The target is a carboxyltransferase domain-containing protein from Actinomycetota.

Target sequence: MRIRRAGDRGLLVETGDPHRLHAAVRAAGLPGVLDVVPGERTVLITTAGDPGRLAERLPGLPLPEQAAGDAPPVQIPVVYDGADLAEVAELTGLSPEEVVARHTAAEYTVAYLGFSPGFGYLTGLPAELRVPRRDSPRTAVPAGAVAIAGPYAAVYPAPSPGGWRLLGRTDLALWDVTRDPPSLLRPGARVRFVADAS

Starting binder sequence: MDDFDRLLEKFEEVARFMMETAPEVEEQLKEASGDDEPYEISMEAYMVETDDGNLLFIIIIRVGDIKFVQRLKDPNPDGLYF

Co-folded model of the target and the binder:
């Protein structure tokens, strides 16, 4: 566990198990903790109190034996008509059908949420599908666009700028403020993509 | 343009987009609740050097209890933020 100051009221903790640390900090009920924000290998912890005193307490926290994570994977139906599917096939040396087969065969994990409400960075993308993002991003990617870039997969929840390679689309709502929680995807959740007829 | 300038430019672009998104989330919350009272909107930004000597930028935007976060790390040769 490596702990660094982050501004006047924060600590960045580098850890191999950010979800387990996140659970431990929340369970401990430490006075003055404002926010606990997990990333892929980090947890940002903010406090109204003294970050130095908080940093002294973190190494001694009991870590839960097991984080929740046995829920069935979220299944995302996808019509694979994405504007970049043919280019991804060319870049990888695969047919479009082979790209789809590999994308659907993998099981993904939500590493963290970011960029926009409901956008989850998914790990587990097969190495054969690792392609760079577009050199020139689109100014408007449509809501529901299913995409890959580098080691990640994602779904764009709403119209936004973006440079990831578009494989297809889903009609599933990734973000809905009337749900509890609003985001379909949650850190640590498992995800699978399922090919759907258009 | 060097890698730091590219990272800062990406950071500013993402921050602007997230700040433009915040009022849309507020309106969604008002419509869902039926209450026209404003929600608190805030942005926090952090820059931290990680153990490998690279810079990590973190943006947190809140709309009431709704939080959305972006992380940008230097170097990022593939530019994989979004």
């Amino acid at each position: 566990m490596r702990i660094r100051r982050a501004g006047d009221r924060g600590l960045l903790v580098e850890t191999g198990d950010p979800h387990r640390l996140h659970a431990a900090v929340r369970a401990a009920g430490l006075p003055g903790v404002l926010d606990v924000v997990p990333g892929e290998r980090t947890v940002l912890i903010t406090t109204a109190g003294d970050p130095g005193r908080l940093a002294e307490r973190l190494p001694g926290l009991p870590l839960p034996e097991q984080a929740a994570g046995d829920a069935p994977p979220v299944q995302i139906p996808v019509v694979y008509d994405g504007a970049d599917l043919a280019e991804v096939a060319e870049l990888t040396g695969l047919s479009p059908e082979e790209v789809v087969a590999r994308h659907t065969a993998a099981e993904y994990t939500v590493a963290y949420l970011g960029f926009s409400p409901g956008f989850g960075y998914l790990t587990g993308l097969p190495a054969e599908l690792r392609v760079p993002r577009r050199d020139s991003p689109r100014t408007a990617v449509p809501a529901g666009a299913v995409a890959i870039a580098g080691p990640y997969a994602a779904v764009y929840p709403a119209p936004s700028p973006g440079g990831w390679r578009l494989l297809g689309r889903t009609d599933l709502a990734l973000w809905d403020v009337t749900r509890d929680p609003p985001s379909l995807l949650r850190p640590g959740a498992r995800v699978r993509f399922v090919a759907d007829a258009s | 343009m060097d890698d730091f300038d590219r990272l800062l430019e990406k950071f500013e672009e993402v921050a602007r987009f997230m700040m433009e998104t915040a009022p849309e989330v507020e309106e969604q919350l008002k419509e869902a609740s039926g209450d026209d009272e404003p929600y608190e909107i805030s942005m926090e930004a952090y820059m931290v050097e990680t153990d490998d000597g690279n810079l990590l930028f973190i943006i947190i935007i809140r709309v009431g209890d709704i939080k959305f976060v972006q992380r940008l790390k230097d170097p990022n040769p593939d530019g994989l933020y979004f």

All structures and binding effects described here come from computation, not experiment.

Round 1 makes V69A and F82L in the starting binder, the initial reference. In strand 3, V69 touches target V37 and pairs backbones with F115, while terminal F82 packs against target F115 and P161. Predicted binding is stronger, and both substitutions are kept. A69 retains V37, L82 holds only a backbone hydrogen bond to target R133, and binder I60 gains target D35 and V37. Smaller side chains may let strand 2 settle closer.

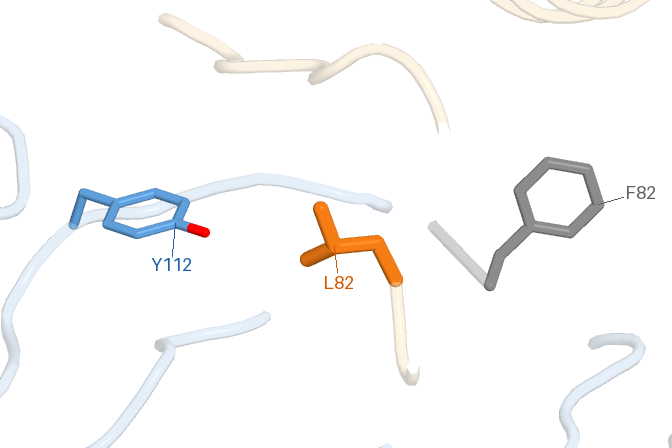
F82L with target Y112, the old binder overlaid on the new pose (old side chain gray, new orange, target blue). In every panel, a dashed line is a polar contact in that particular model; a bond that most other predictions lack is treated as absent in the text.

Round 2 combines L29I in helix 1, where leucine touches target V177, with R71N in strand 3, where arginine lies against target G39 and Y112. Predicted binding weakens. I29 keeps V177, but N71 trades the arginine's contacts for a hydrogen bond to the target P38 backbone, possibly a poor exchange.

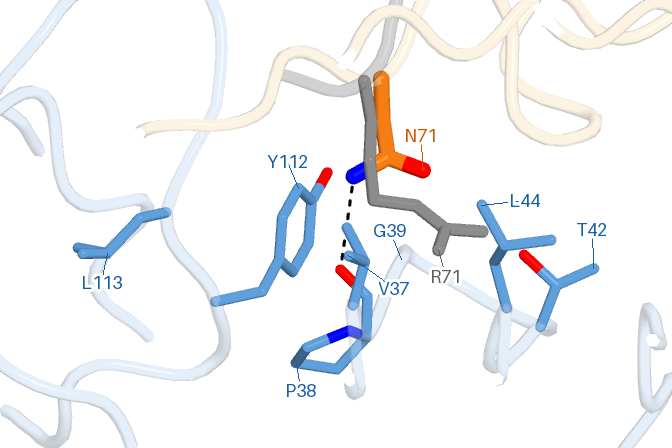
R71N among target P38, G39, Y112 and L113.

Round 3 introduces V25K and Y81N. Helix residue V25 rests on target W175, and tail residue Y81 on target P151 and Y152. The variant is predicted to bind far more weakly, with no reliable placement on the target. Lysine may be ill suited beside the hydrophobic W175, although either substitution could be responsible.

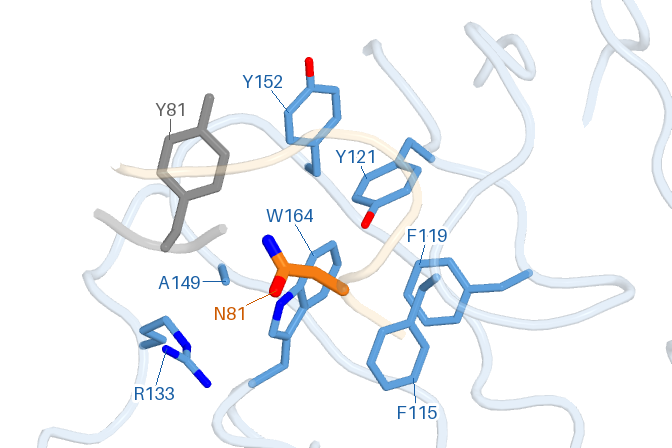
Y81N near target F115, Y121 and Y152, with the variant overlaid on the earlier pose.

Round 4 pairs E37K, at a loop position without lasting target contact, with Y81P, replacing the tyrosine on target P151 and Y152. Predicted binding is much weaker. No dependable complex emerges, so contacts cannot show whether the charge reversal or the altered tail is the cause.

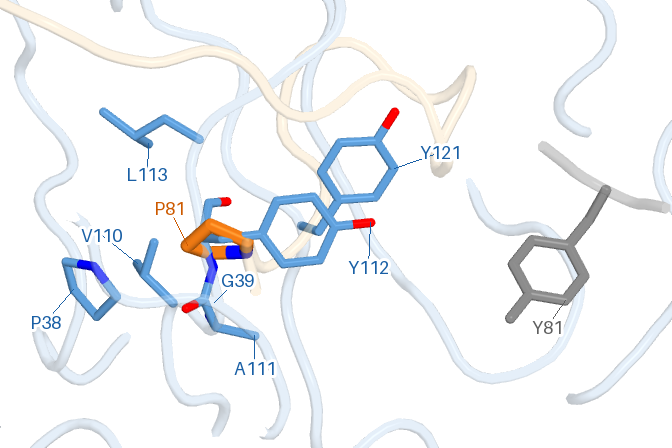
Y81P near target Y112, L113 and Y121, with the variant overlaid on the earlier pose.

Round 5 tests V25H and L56A, replacing the valine on target W175 and a strand 2 leucine that grazes target L12. The result is far weaker predicted binding, and the binding mode is uncertain. Both failed replacements of V25 are larger and more polar, suggesting a preference for a compact hydrophobic residue, though neither is tested alone.

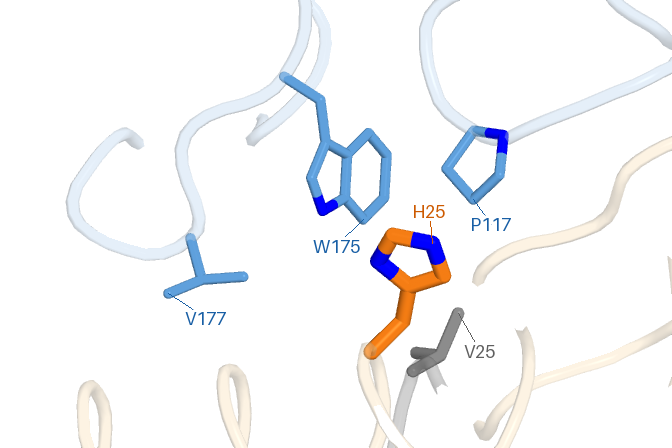
V25H beside target P117, W175 and V177.

Round 6 makes D51E and L82N. Loop residue D51 forms a salt bridge with target R2 near the like-charged E14, and L82 bonds to target R133 through its backbone. Predicted binding is essentially unchanged, and the reference stands. E51 preserves both the attraction and the repulsion, while N82's new contacts with target F115, Y156 and G163 bring no evident net benefit.

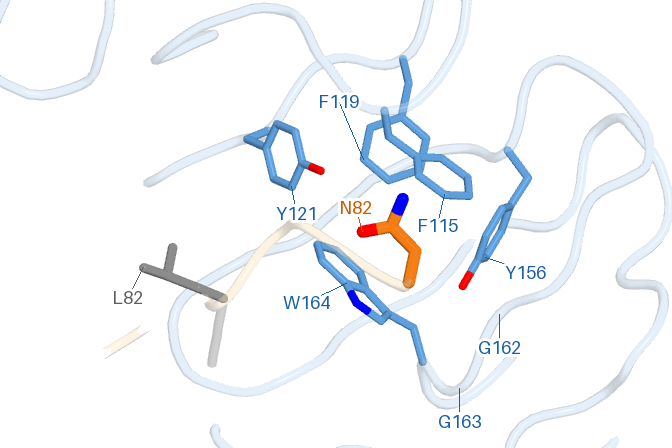
L82N near target F115, Y156 and G163, with the old binder overlaid on the new pose.

Round 7 introduces D51W and R71E, replacing the aspartate by target R2 and E14 and the arginine on target G39 and Y112. Predicted binding strengthens, making this variant the reference. W51 spreads across target R2, I3, R4 and L12 to E14. E71 hydrogen-bonds to target T42 and the E40 backbone, despite the like charge of E40, and binder A69 regains backbone pairing with target F115. Broad aromatic packing, relief of repulsion from E14 and the new bonds may all contribute.

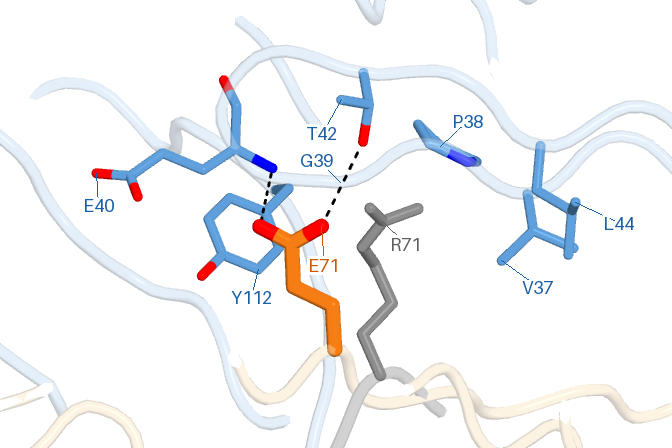
R71E among target G39, E40, T42 and Y112.

Round 8 combines E44W and Y81W. Strand 1 residue E44 forms a salt bridge with target R9, and the Y81 backbone now bonds to target R133. A large drop in predicted binding follows. W44 only packs against R9, and W81 scarcely reaches R133, so the added bulk apparently fails to replace the polar interactions.

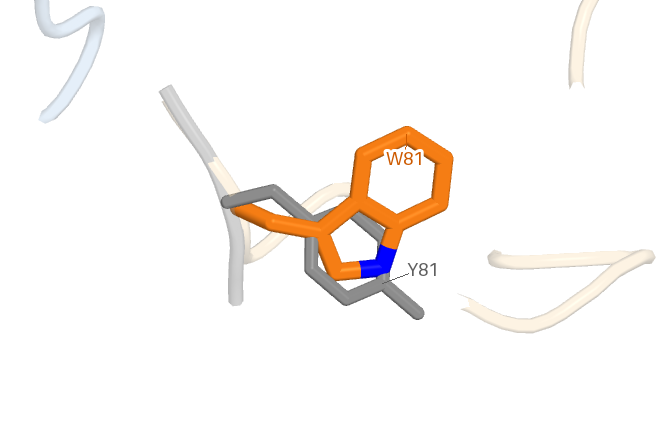
Y81W, with no target residue close enough to be drawn.

Round 9 makes E49D in strand 1 and A69P in strand 3, where the original backbones bond to target R4 and F115, respectively. Predicted binding is weaker. Both bonds persist and P69 touches target V37, but binder F68 loses target S116 and Y81 loses R133. Proline's rigidity may disturb the strand, though the contacts give no clear explanation.

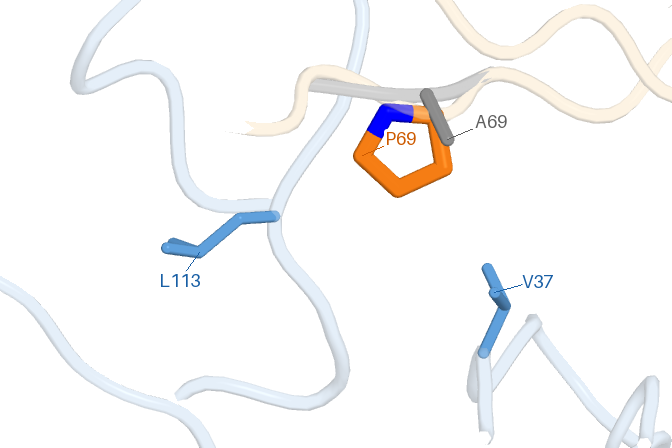
A69P beside target V37 and L113.

Round 10 tests L56K and K73E. L56 packs on target L12, and strand 3 residue K73 forms a salt bridge with target E40. Predicted binding stays about level, so neither substitution is retained. K56 still reaches L12, presumably through its aliphatic stem, while E73 only brushes target R41. The lost salt bridge appears dispensable in this pairing.

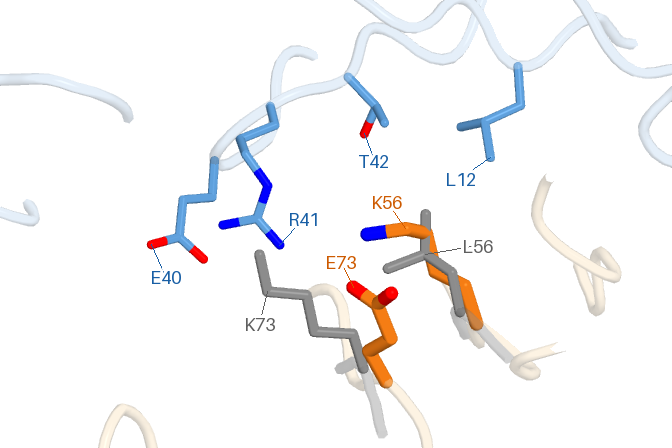
L56K and K73E near target L12, E40 and R41.

Round 11 exchanges aromatics with F17W and Y46F. Helix residue F17 covers target F115, S116, S160 and P161, and strand 1 residue Y46 covers target A6, L44 and T46. The pair gives weaker predicted binding. W17 loses S116, F46 keeps the same partners, and binder K67 shifts its hydrogen bond from target V36 to L34. The larger indole may fit less well, but the missing hydroxyl could also matter.

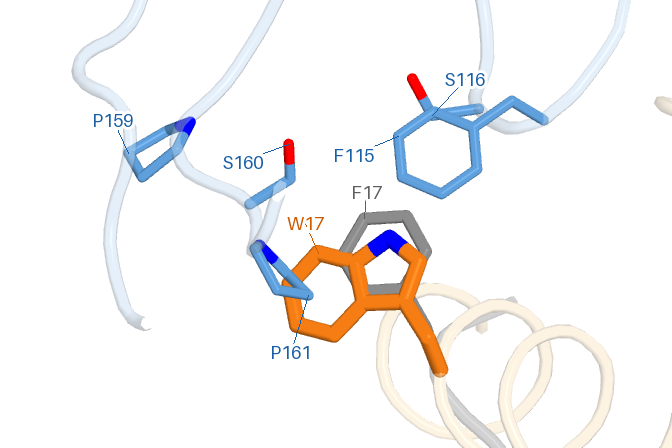
F17W against target F115, S116, S160 and P161.

Round 12 alters the tail with G79Y and Y81P. G79 hardly touches target R133, to which the Y81 backbone is bonded. Predicted binding is stronger, and both substitutions enter the reference. Y79 packs on target P151 and Y152, the surface Y81 occupied earlier. P81 nestles among target F115, F119, Y121, Y156 and W164, with backbone bonds to Y156 and G163. Because Y81P also appears in the much weaker round 4 variant, its value probably depends on context, perhaps on a tyrosine at 79.

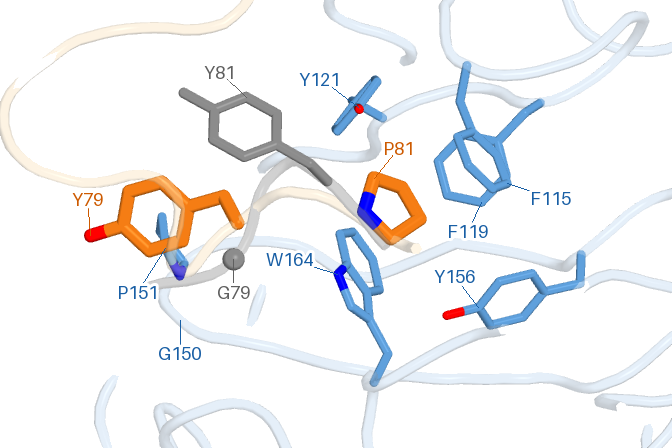
G79Y and Y81P among target F115, F119, Y121, P151, Y156 and W164.

Round 13 makes V48T in strand 1 and I60Y in strand 2. V48 touches target A6 and L12, and I60 touches target V37. Predicted binding falls sharply. T48 loses A6, while Y60 leaves V37 for target L44 and a hydrogen bond to D35. Added polarity and bulk probably disrupt the hydrophobic fit between the sheets.

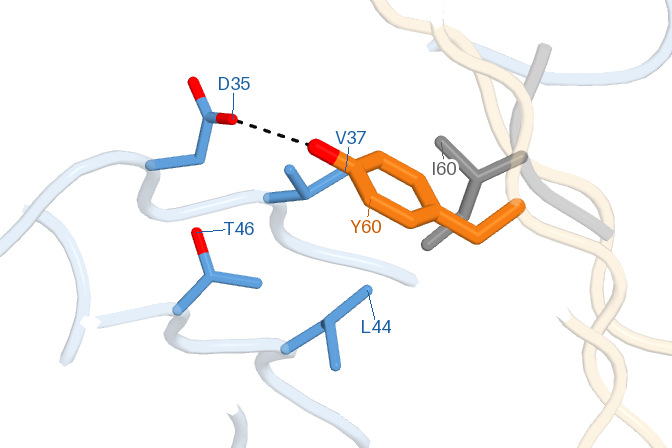
I60Y among target D35, V37, L44 and T46.

Round 14 pairs I60Y, again replacing the isoleucine on target V37, with L80P, where the leucine backbone bonds to target R133 and W164. Predicted binding is far weaker. P80 keeps both bonds and Y60 packs on target V37 and L44, but binder W51 loses packing on target I3 and R4. The shared I60Y is the likely liability, perhaps wedging the sheets apart.

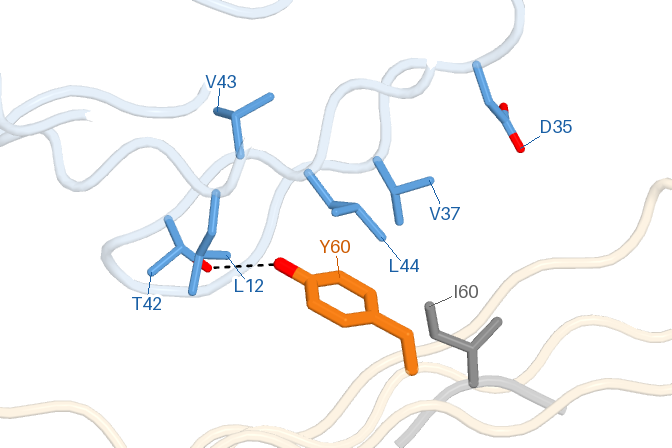
I60Y beside target D35, V37 and L44.

Round 15 introduces K67S and N76K. In strand 3, K67 forms a salt bridge with target D35, bonds to the V36 backbone and packs on V37, whereas loop residue N76 has no stable contact. The variant shows weaker predicted binding. S67 manages only a hydrogen bond to D35, K76 remains unengaged, and binder E71 loses its bonds to target E40 and T42. Lysine's reach and charge probably help anchor the strand.

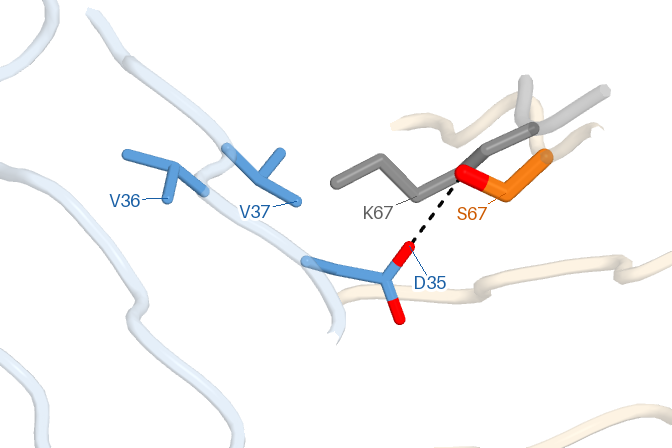
K67S next to target D35, V36 and V37.

Round 16 combines E44L and L80P. E44 now sits near the like-charged target D35, and the L80 backbone bonds to target R133 and W164. Predicted binding is weaker. L44 makes no lasting contact and P80 loses the W164 bond, which may outweigh any relief of repulsion.

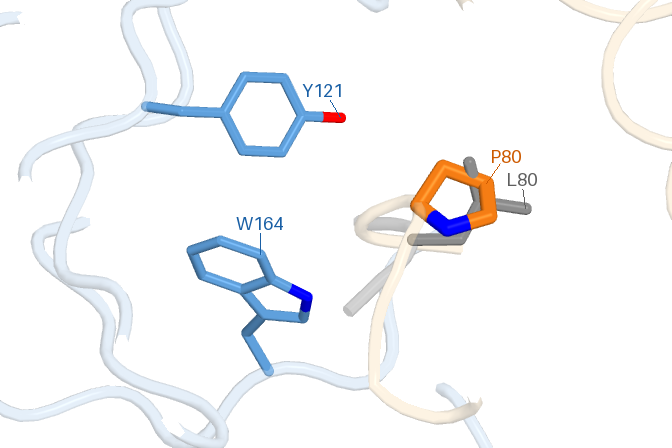
L80P near target Y121 and W164.

The best design is the round 12 reference, carrying D51W, V69A, R71E, G79Y, Y81P and F82L. Its interface is modelled with confidence, and its predicted binding is far stronger than that of the starting binder.

Final binder sequence: MDDFDRLLEKFEEVARFMMETAPEVEEQLKEASGDDEPYEISMEAYMVETWDGNLLFIIIIRVGDIKFAQELKDPNPDYLPL

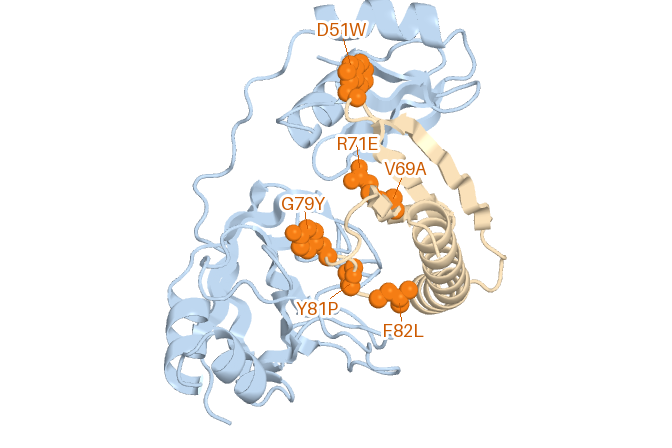
The final complex, with the target pale blue, the binder pale orange and substituted side chains as orange spheres.

For this target, the predictions favor a closely fitting hydrophobic sheet, with binder Y46, V48, I58 and I60 covering target A6, L12, V37 and L44, and a broad aromatic at 51 over target R2 to R4. Strand 3 is best served by a long cation at 67 for target D35, a small residue at 69 pairing with the F115 backbone, and a hydrogen-bond acceptor at 71 that reaches T42. On the helix, the predictions favor keeping F17 against target F115 and P161, and valine at 25. In the tail, they favor tyrosine at 79 on target P151 and Y152 together with proline at 81 in the aromatic pocket.

They disfavor tyrosine at 60, larger polar residues at 25, serine at 67, hydrophobic replacements of E44, and proline at 69 or 80. Because every substitution is tested in a pair, these preferences for individual positions remain inferences.